Scientist: The target is a DUF1488 domain-containing protein from Aliidongia: MPIFTFPDDAEWDDELRAVVFSVEVGEYRGQIRVPRSLFQSLLPVSPTPEACVEAFHLERARFEQAVERRIRERRLSPDGNIDLSIADLKQ

The starting design is an 83-residue minibinder: MNFFQRVRLKLLKFEQFLRYLKENGVKEDKDVKELKINYLYLYIIVVEEEEEEEDEEEEKEAMKLLKKMKELKKKIIKKMLNN

Computed backbone of the complex, before any changes:
């Protein structure tokens, strides 16, 4: 059974230049950052913020599974959050 | 009651402590962040191992996390009392 909860809160963050969403596990709540550069790796053209958010929603399960792997592998950033990379999206 | 079931009970105490910190607006400094990270790692171990008592490596990891979390809680409380 999944022990991870992903609120429907994804949005573009101009300061981080990333799509940002949340994960919750018990009393832990973490911020996940998907940098624009990751979307540039996945898409044929340099995406707008809106295109990044759309791409996230189209591949939501893939991003969520990457977060679960990072957590199970104990690879959170020192700030307690997760910055996803293209390597995290491997099947 | 097996080892991971006993750890689950201790984890509930840390959950209460984390909730208290959030409800009282305690700033998320380095120690609070580290406590949240270690809490998450222990939570995953406990949930995945609760029904399999013989994983000695995960028991060692859980004990290590518990020790660190106890130390962090003491540090956080000490800082709160010095305000």
């Amino acid at each position: 059974m999944p022990i991870f909860t992903f609120p429907d809160d994804a949005e573009w963050d101009d300061e981080l230049r990333a799509v940002v969403f949340s994960v919750e596990v018990g009393e832990y709540r973490g911020q996940i950052r998907v940098p624009r550069s990751l979307f540039q790796s996945l898409l044929p053209v340099s995406p707008t913020p809106e295109a990044c958010v759309e791409a996230f929603h189209l591949e939501r399960a893939r991003f969520e599974q990457a977060v679960e792997r990072r957590i199970r592998e104990r690879r959170l950033s020192p700030d307690g959050n997760i910055d996803l990379s293209i390597a995290d999206l491997k099947q | 009651m097996n080892f991971f079931q006993r750890v689950r009970l201790k984890l509930l105490k840390f959950e209460q402590f984390l909730r208290y910190l959030k409800e009282n607006g305690v700033k998320e400094d380095k120690d609070v962040k580290e406590l949240k990270i270690n809490y998450l790692y222990l939570y995953i171990i406990v949930v995945e191992e609760e029904e399999e008592e013989e994983d000695e490596e995960e028991e060692k990891e859980a004990m290590k996390l518990l020790k660190k979390m106890k130390e962090l809680k003491k540090k956080i409380i000490k800082k709160m009392l010095n305000n």

How does it sit?

Colleague: All structures and binding outcomes here are computed, not measured. The binder's second helix lays I37, L40, Y43 and I44 across a largely nonpolar target patch that includes F4, V25, Y28, I71 and L76. Its first helix faces target E27, while binder E48 and E58 pair with target R72 and R74, respectively.

Scientist: What does E15Q do in the first helix?

Colleague: The modelled interface deteriorates sharply. Glutamine rests against target E27 as glutamate did, but binder L18 loses touch with that residue and binder Y39 loses its hydrogen bond to it. Why removing a charge does this is unclear.

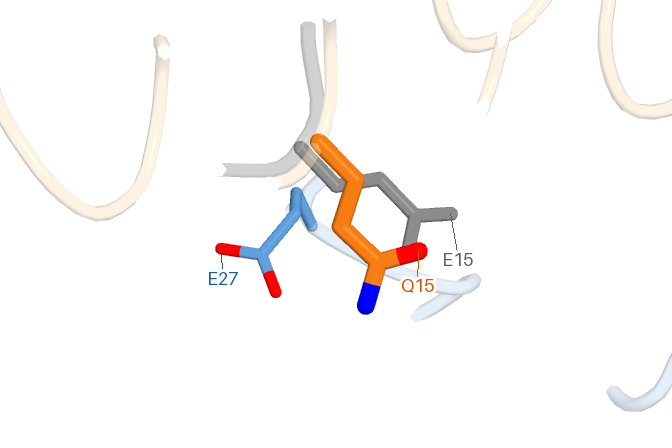
E15Q beside target E27, with the old side chain gray, the new one orange and target residues blue. These views use one predicted model apiece and draw its polar contacts as dashes; some don't hold up in repeat predictions, and the text doesn't count them.

Scientist: And L18E, a turn along?

Colleague: It is predicted to destabilize the complex. Leucine lay against target E27, whereas glutamate makes no lasting contact. Another acid near E27 is probably unwelcome.

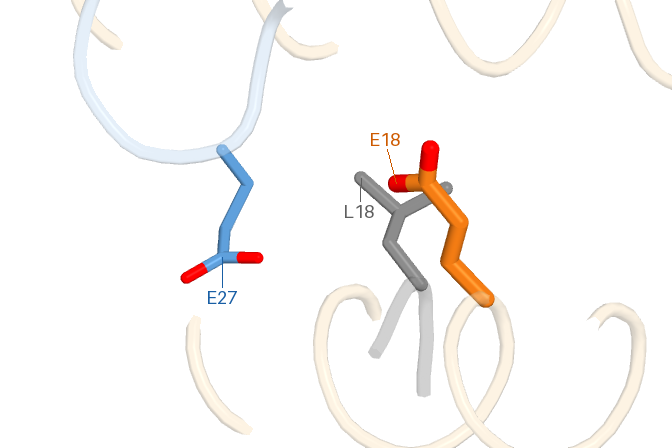
L18E with target E27.

Scientist: What about E15S?

Colleague: The prediction is essentially unchanged. Serine only grazes target E27, so the glutamate's contact appears dispensable.

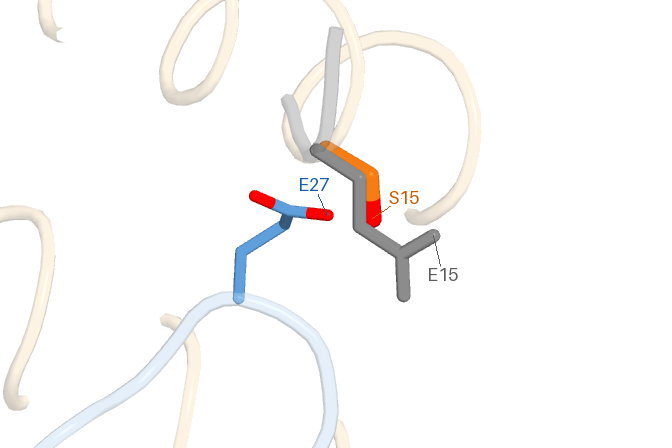
E15S with target E27.

Scientist: How does L40Y fare in the second helix?

Colleague: It is predicted to destabilize the complex severely. Leucine nestles among target V25, Y28, I71 and L76; with tyrosine, no reliable binding arrangement emerges. The ring is probably too bulky for that space.

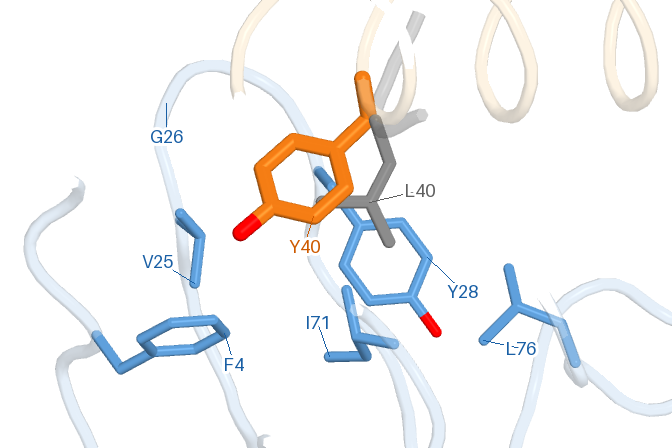
L40Y among target F4, V25, G26, Y28, I71 and L76.

Scientist: What happens with E15K?

Colleague: The modelled interface deteriorates greatly. Lysine forms a salt bridge to target E27, but binder R19 loses its own, and binder L18 loses contact too. Since serine is tolerated, both longer replacements may disturb their neighbours.

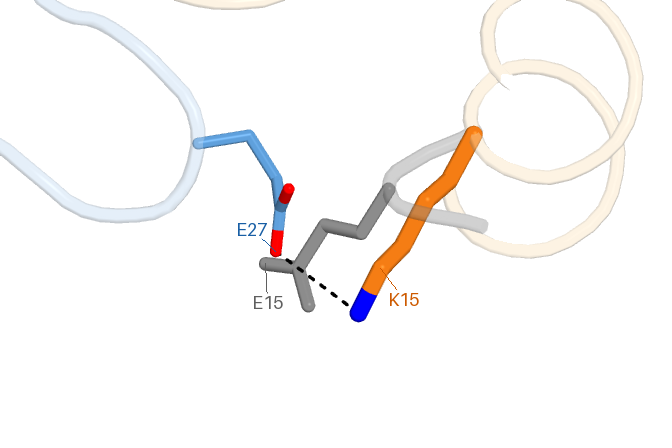
E15K with target E27.

Scientist: And E48L, further along the second helix?

Colleague: A large destabilization is predicted. Leucine cannot keep the glutamate's salt bridge to target R72, and the binder finds no dependable placement. That charge pair may help anchor the helix.

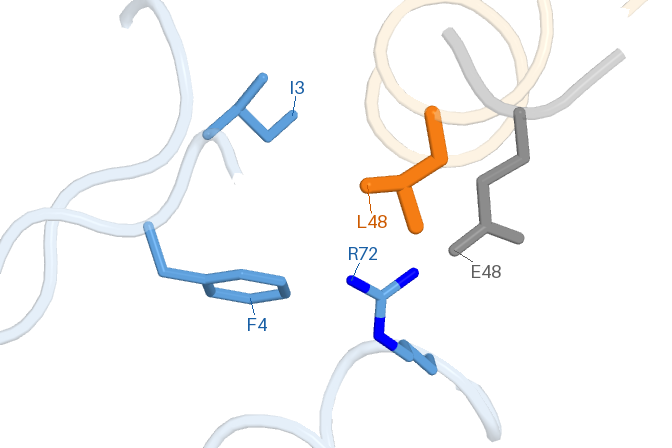
E48L near target I3, F4 and R72.

Scientist: What does R19S do?

Colleague: The modelled interface holds about level. Arginine lay against target E27 and formed a salt bridge, while serine just brushes it. That pairing seems nonessential.

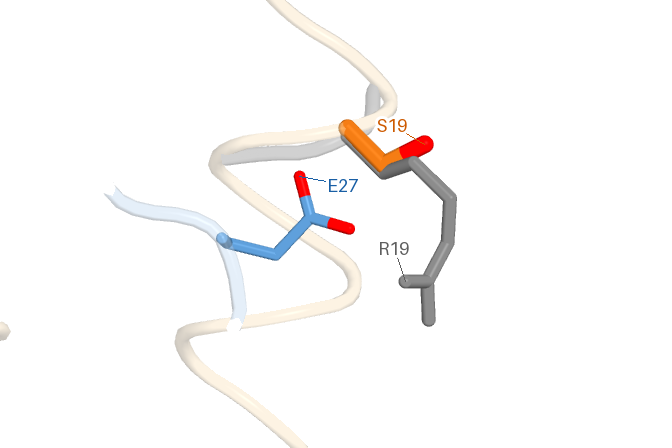
R19S with target E27.

Scientist: What about L11V, in the first helix?

Colleague: The modelled interface improves, and this variant becomes the parent sequence. Neither side chain has a stable target contact. Elsewhere, binder E51 now touches target M1 and hydrogen-bonds to its backbone, while binder L40 loses contact with target L76. The benefit is presumably indirect, perhaps through how the helices settle.

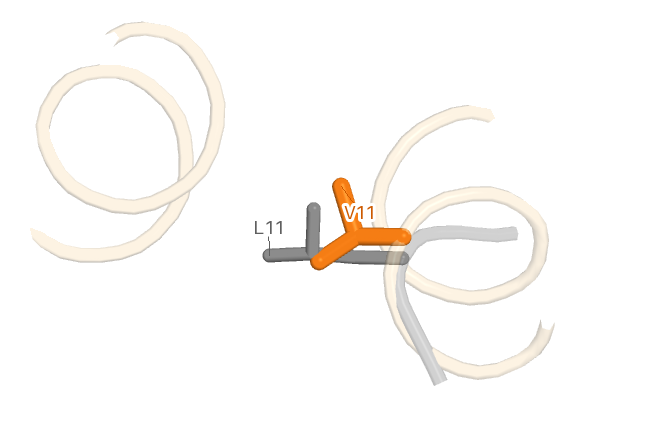
L11V, with no target residue near enough to be drawn.

Scientist: With V11 in place, how does I37N fare?

Colleague: It is predicted to destabilize the complex. Isoleucine covers target L76, P78 and G80. Asparagine keeps the L76 contact and hydrogen-bonds to the backbone of target S77 and P78, but binder E51 lets go of target M1. Nonpolar coverage seems to suit this loop better than hydrogen bonds.

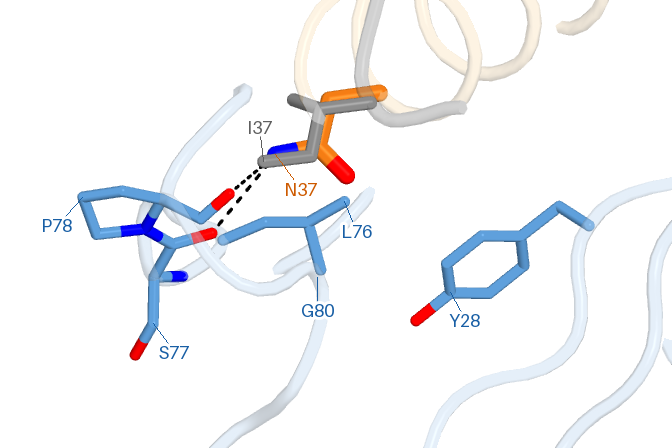
I37N near target Y28, L76, S77, P78 and G80.

Scientist: And Y43R?

Colleague: There is little predicted difference, so the parent sequence stays. Tyrosine touches target V25 and G26, and arginine keeps only V25. Its long aliphatic stem may stand in for the ring.

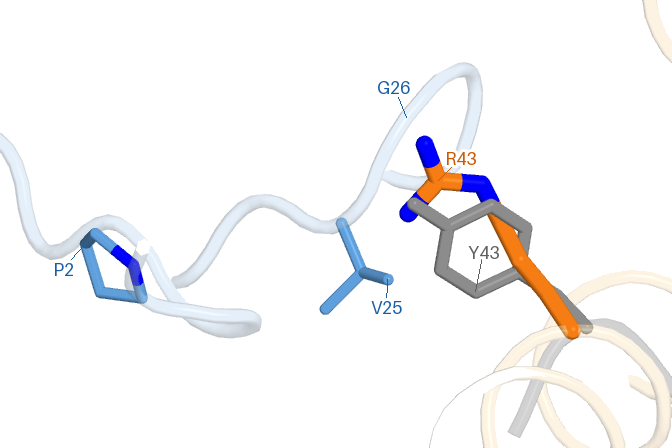
Y43R near target P2, V25 and G26.

Scientist: What comes of V47I?

Colleague: The modelled interface is much the same. Valine sits against target M1 and P2, and isoleucine meets I3 instead, apparently an even trade along the target's N-terminus.

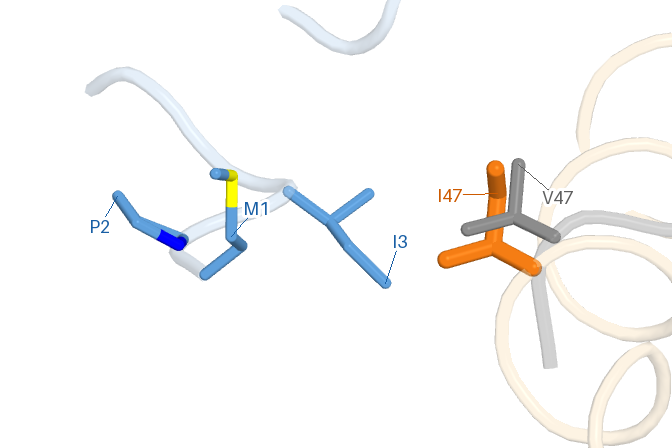
V47I beside target M1, P2 and I3.

Scientist: What about E48I?

Colleague: The modelled interface deteriorates drastically. Glutamate touched target P2 and paired with R72, whereas isoleucine only skims I3, F4 and R72. The binder shifts, and its E15 and R19 lose contact with target E27. As with leucine, a nonpolar side chain seems unable to replace the acid.

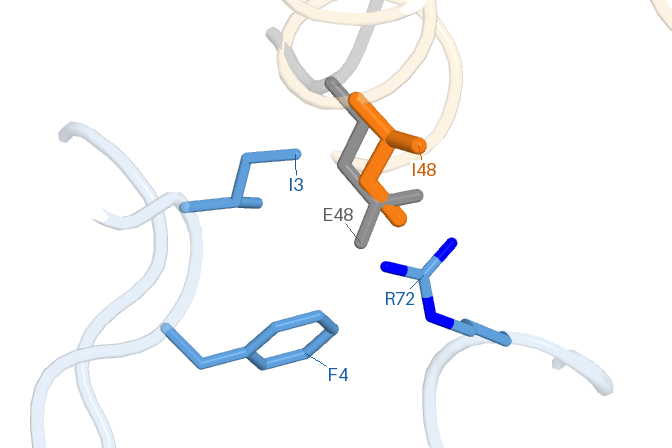
E48I near target I3, F4 and R72, with the old binder superimposed on the new pose.

Scientist: Y39F removes just a hydroxyl. What follows?

Colleague: The complex is predicted to be less stable. Tyrosine hydrogen-bonds to the backbone of target E27 and lies against E27 and Y28. Phenylalanine loses that bond and makes only glancing contact, suggesting that the hydroxyl holds the ring in place.

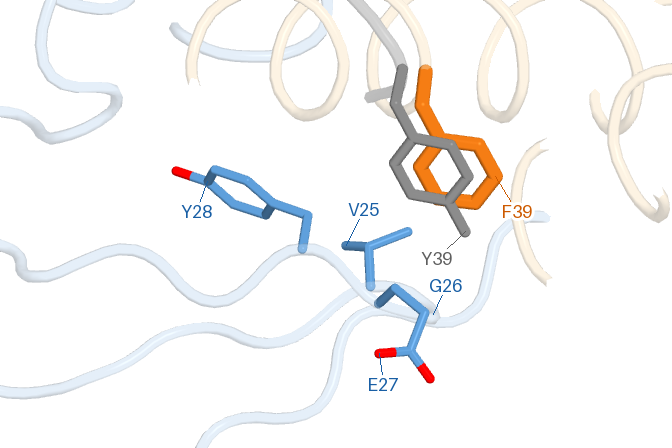
Y39F near target V25, G26, E27 and Y28.

Scientist: And Y39K?

Colleague: This is predicted to destabilize the complex strongly. Lysine keeps no consistent target contact, despite the acidic E27 nearby. Losing the ring as well as the hydrogen bond probably explains the larger cost.

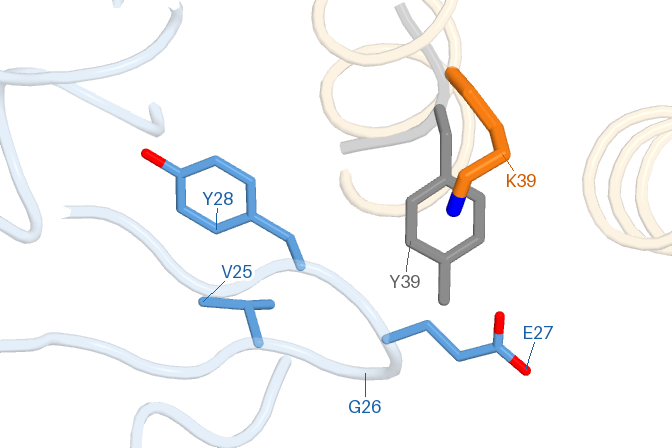
Y39K near target V25, G26, E27 and Y28.

Scientist: How does K22R fare in the first helix?

Colleague: It is predicted to stabilize the complex, and it joins L11V in the parent sequence. Arginine keeps lysine's salt bridge to target E27, despite approaching the like charge of target R29, and binder L40 regains contact with target L76. The broader guanidinium group may hold E27 better, though the contacts don't establish that.

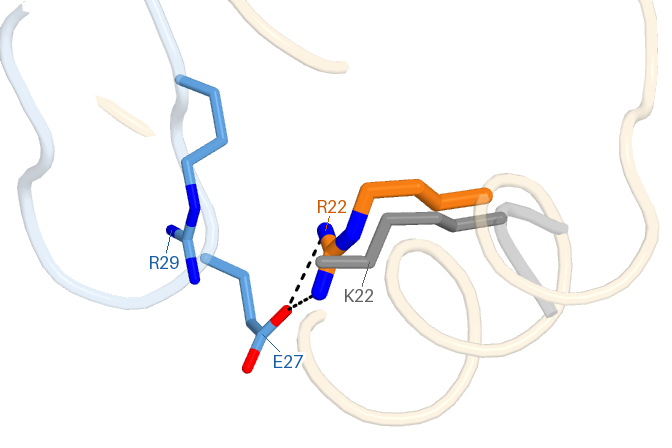
K22R with target E27 and R29.

Scientist: On that background, what does I44V do?

Colleague: The prediction hardly moves. Isoleucine touches target P2 and I71, and the shorter valine reaches only P2. The I71 contact appears expendable.

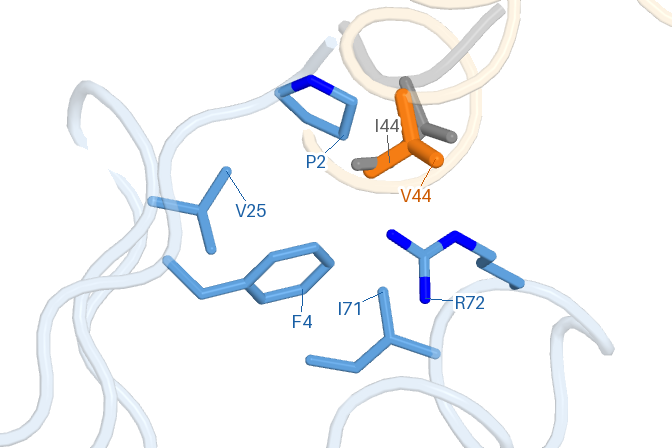
I44V among target P2, F4, V25, I71 and R72.

Scientist: And L40A?

Colleague: The modelled interface stays about even. Of leucine's contacts with target V25, Y28, I71 and L76, alanine keeps only Y28, while binder I44 picks up target F4, perhaps compensating. Given the tyrosine result, this site seems to tolerate less bulk far better than more.

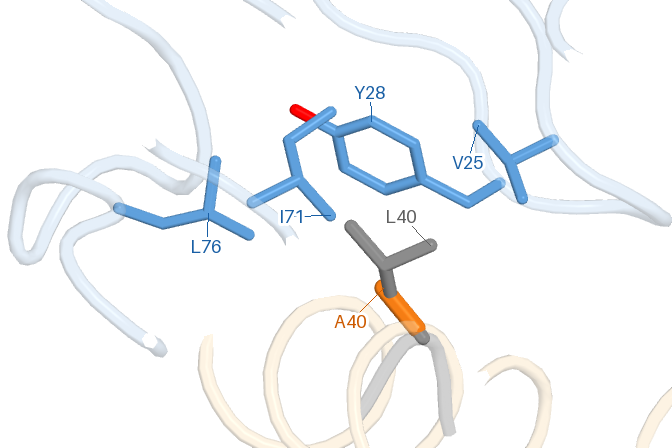
L40A among target V25, Y28, I71 and L76.

Scientist: Which design comes out best overall?

Colleague: The one carrying L11V and K22R, which has a confidently modelled interface and is predicted to bind better than the starting design.

Its sequence is: MNFFQRVRLKVLKFEQFLRYLRENGVKEDKDVKELKINYLYLYIIVVEEEEEEEDEEEEKEAMKLLKKMKELKKKIIKKMLNN

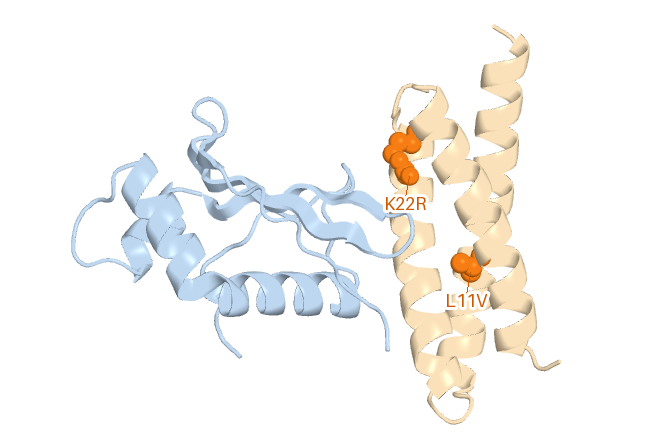
The final complex, with the target pale blue, the binder pale orange and the side chains that differ from the start as orange spheres.

Scientist: So what does this target want from a binder?

Colleague: The predictions favor a helix across its nonpolar patch, secured by specific polar contacts. On the binder, that means glutamate at 48 for target R72, tyrosine at 39 for the backbone of target E27, and a nonpolar side chain such as isoleucine at 37 for the loop around target P78. Binder Y41, E58 and E61 engage target R74, though no variant tests them.

In the first helix, they favor arginine at 22 facing target E27, leucine over glutamate at 18, and valine at 11, away from the interface. Position 40 takes leucine or alanine, and 19, 43, 44 and 47 each tolerate the substitution tried, without gain.

They argue against a bulky ring at 40, a nonpolar residue at 48, phenylalanine or lysine at 39, and asparagine at 37. At 15, glutamate or serine is preferred to glutamine or lysine, even though lysine offers the target a salt bridge.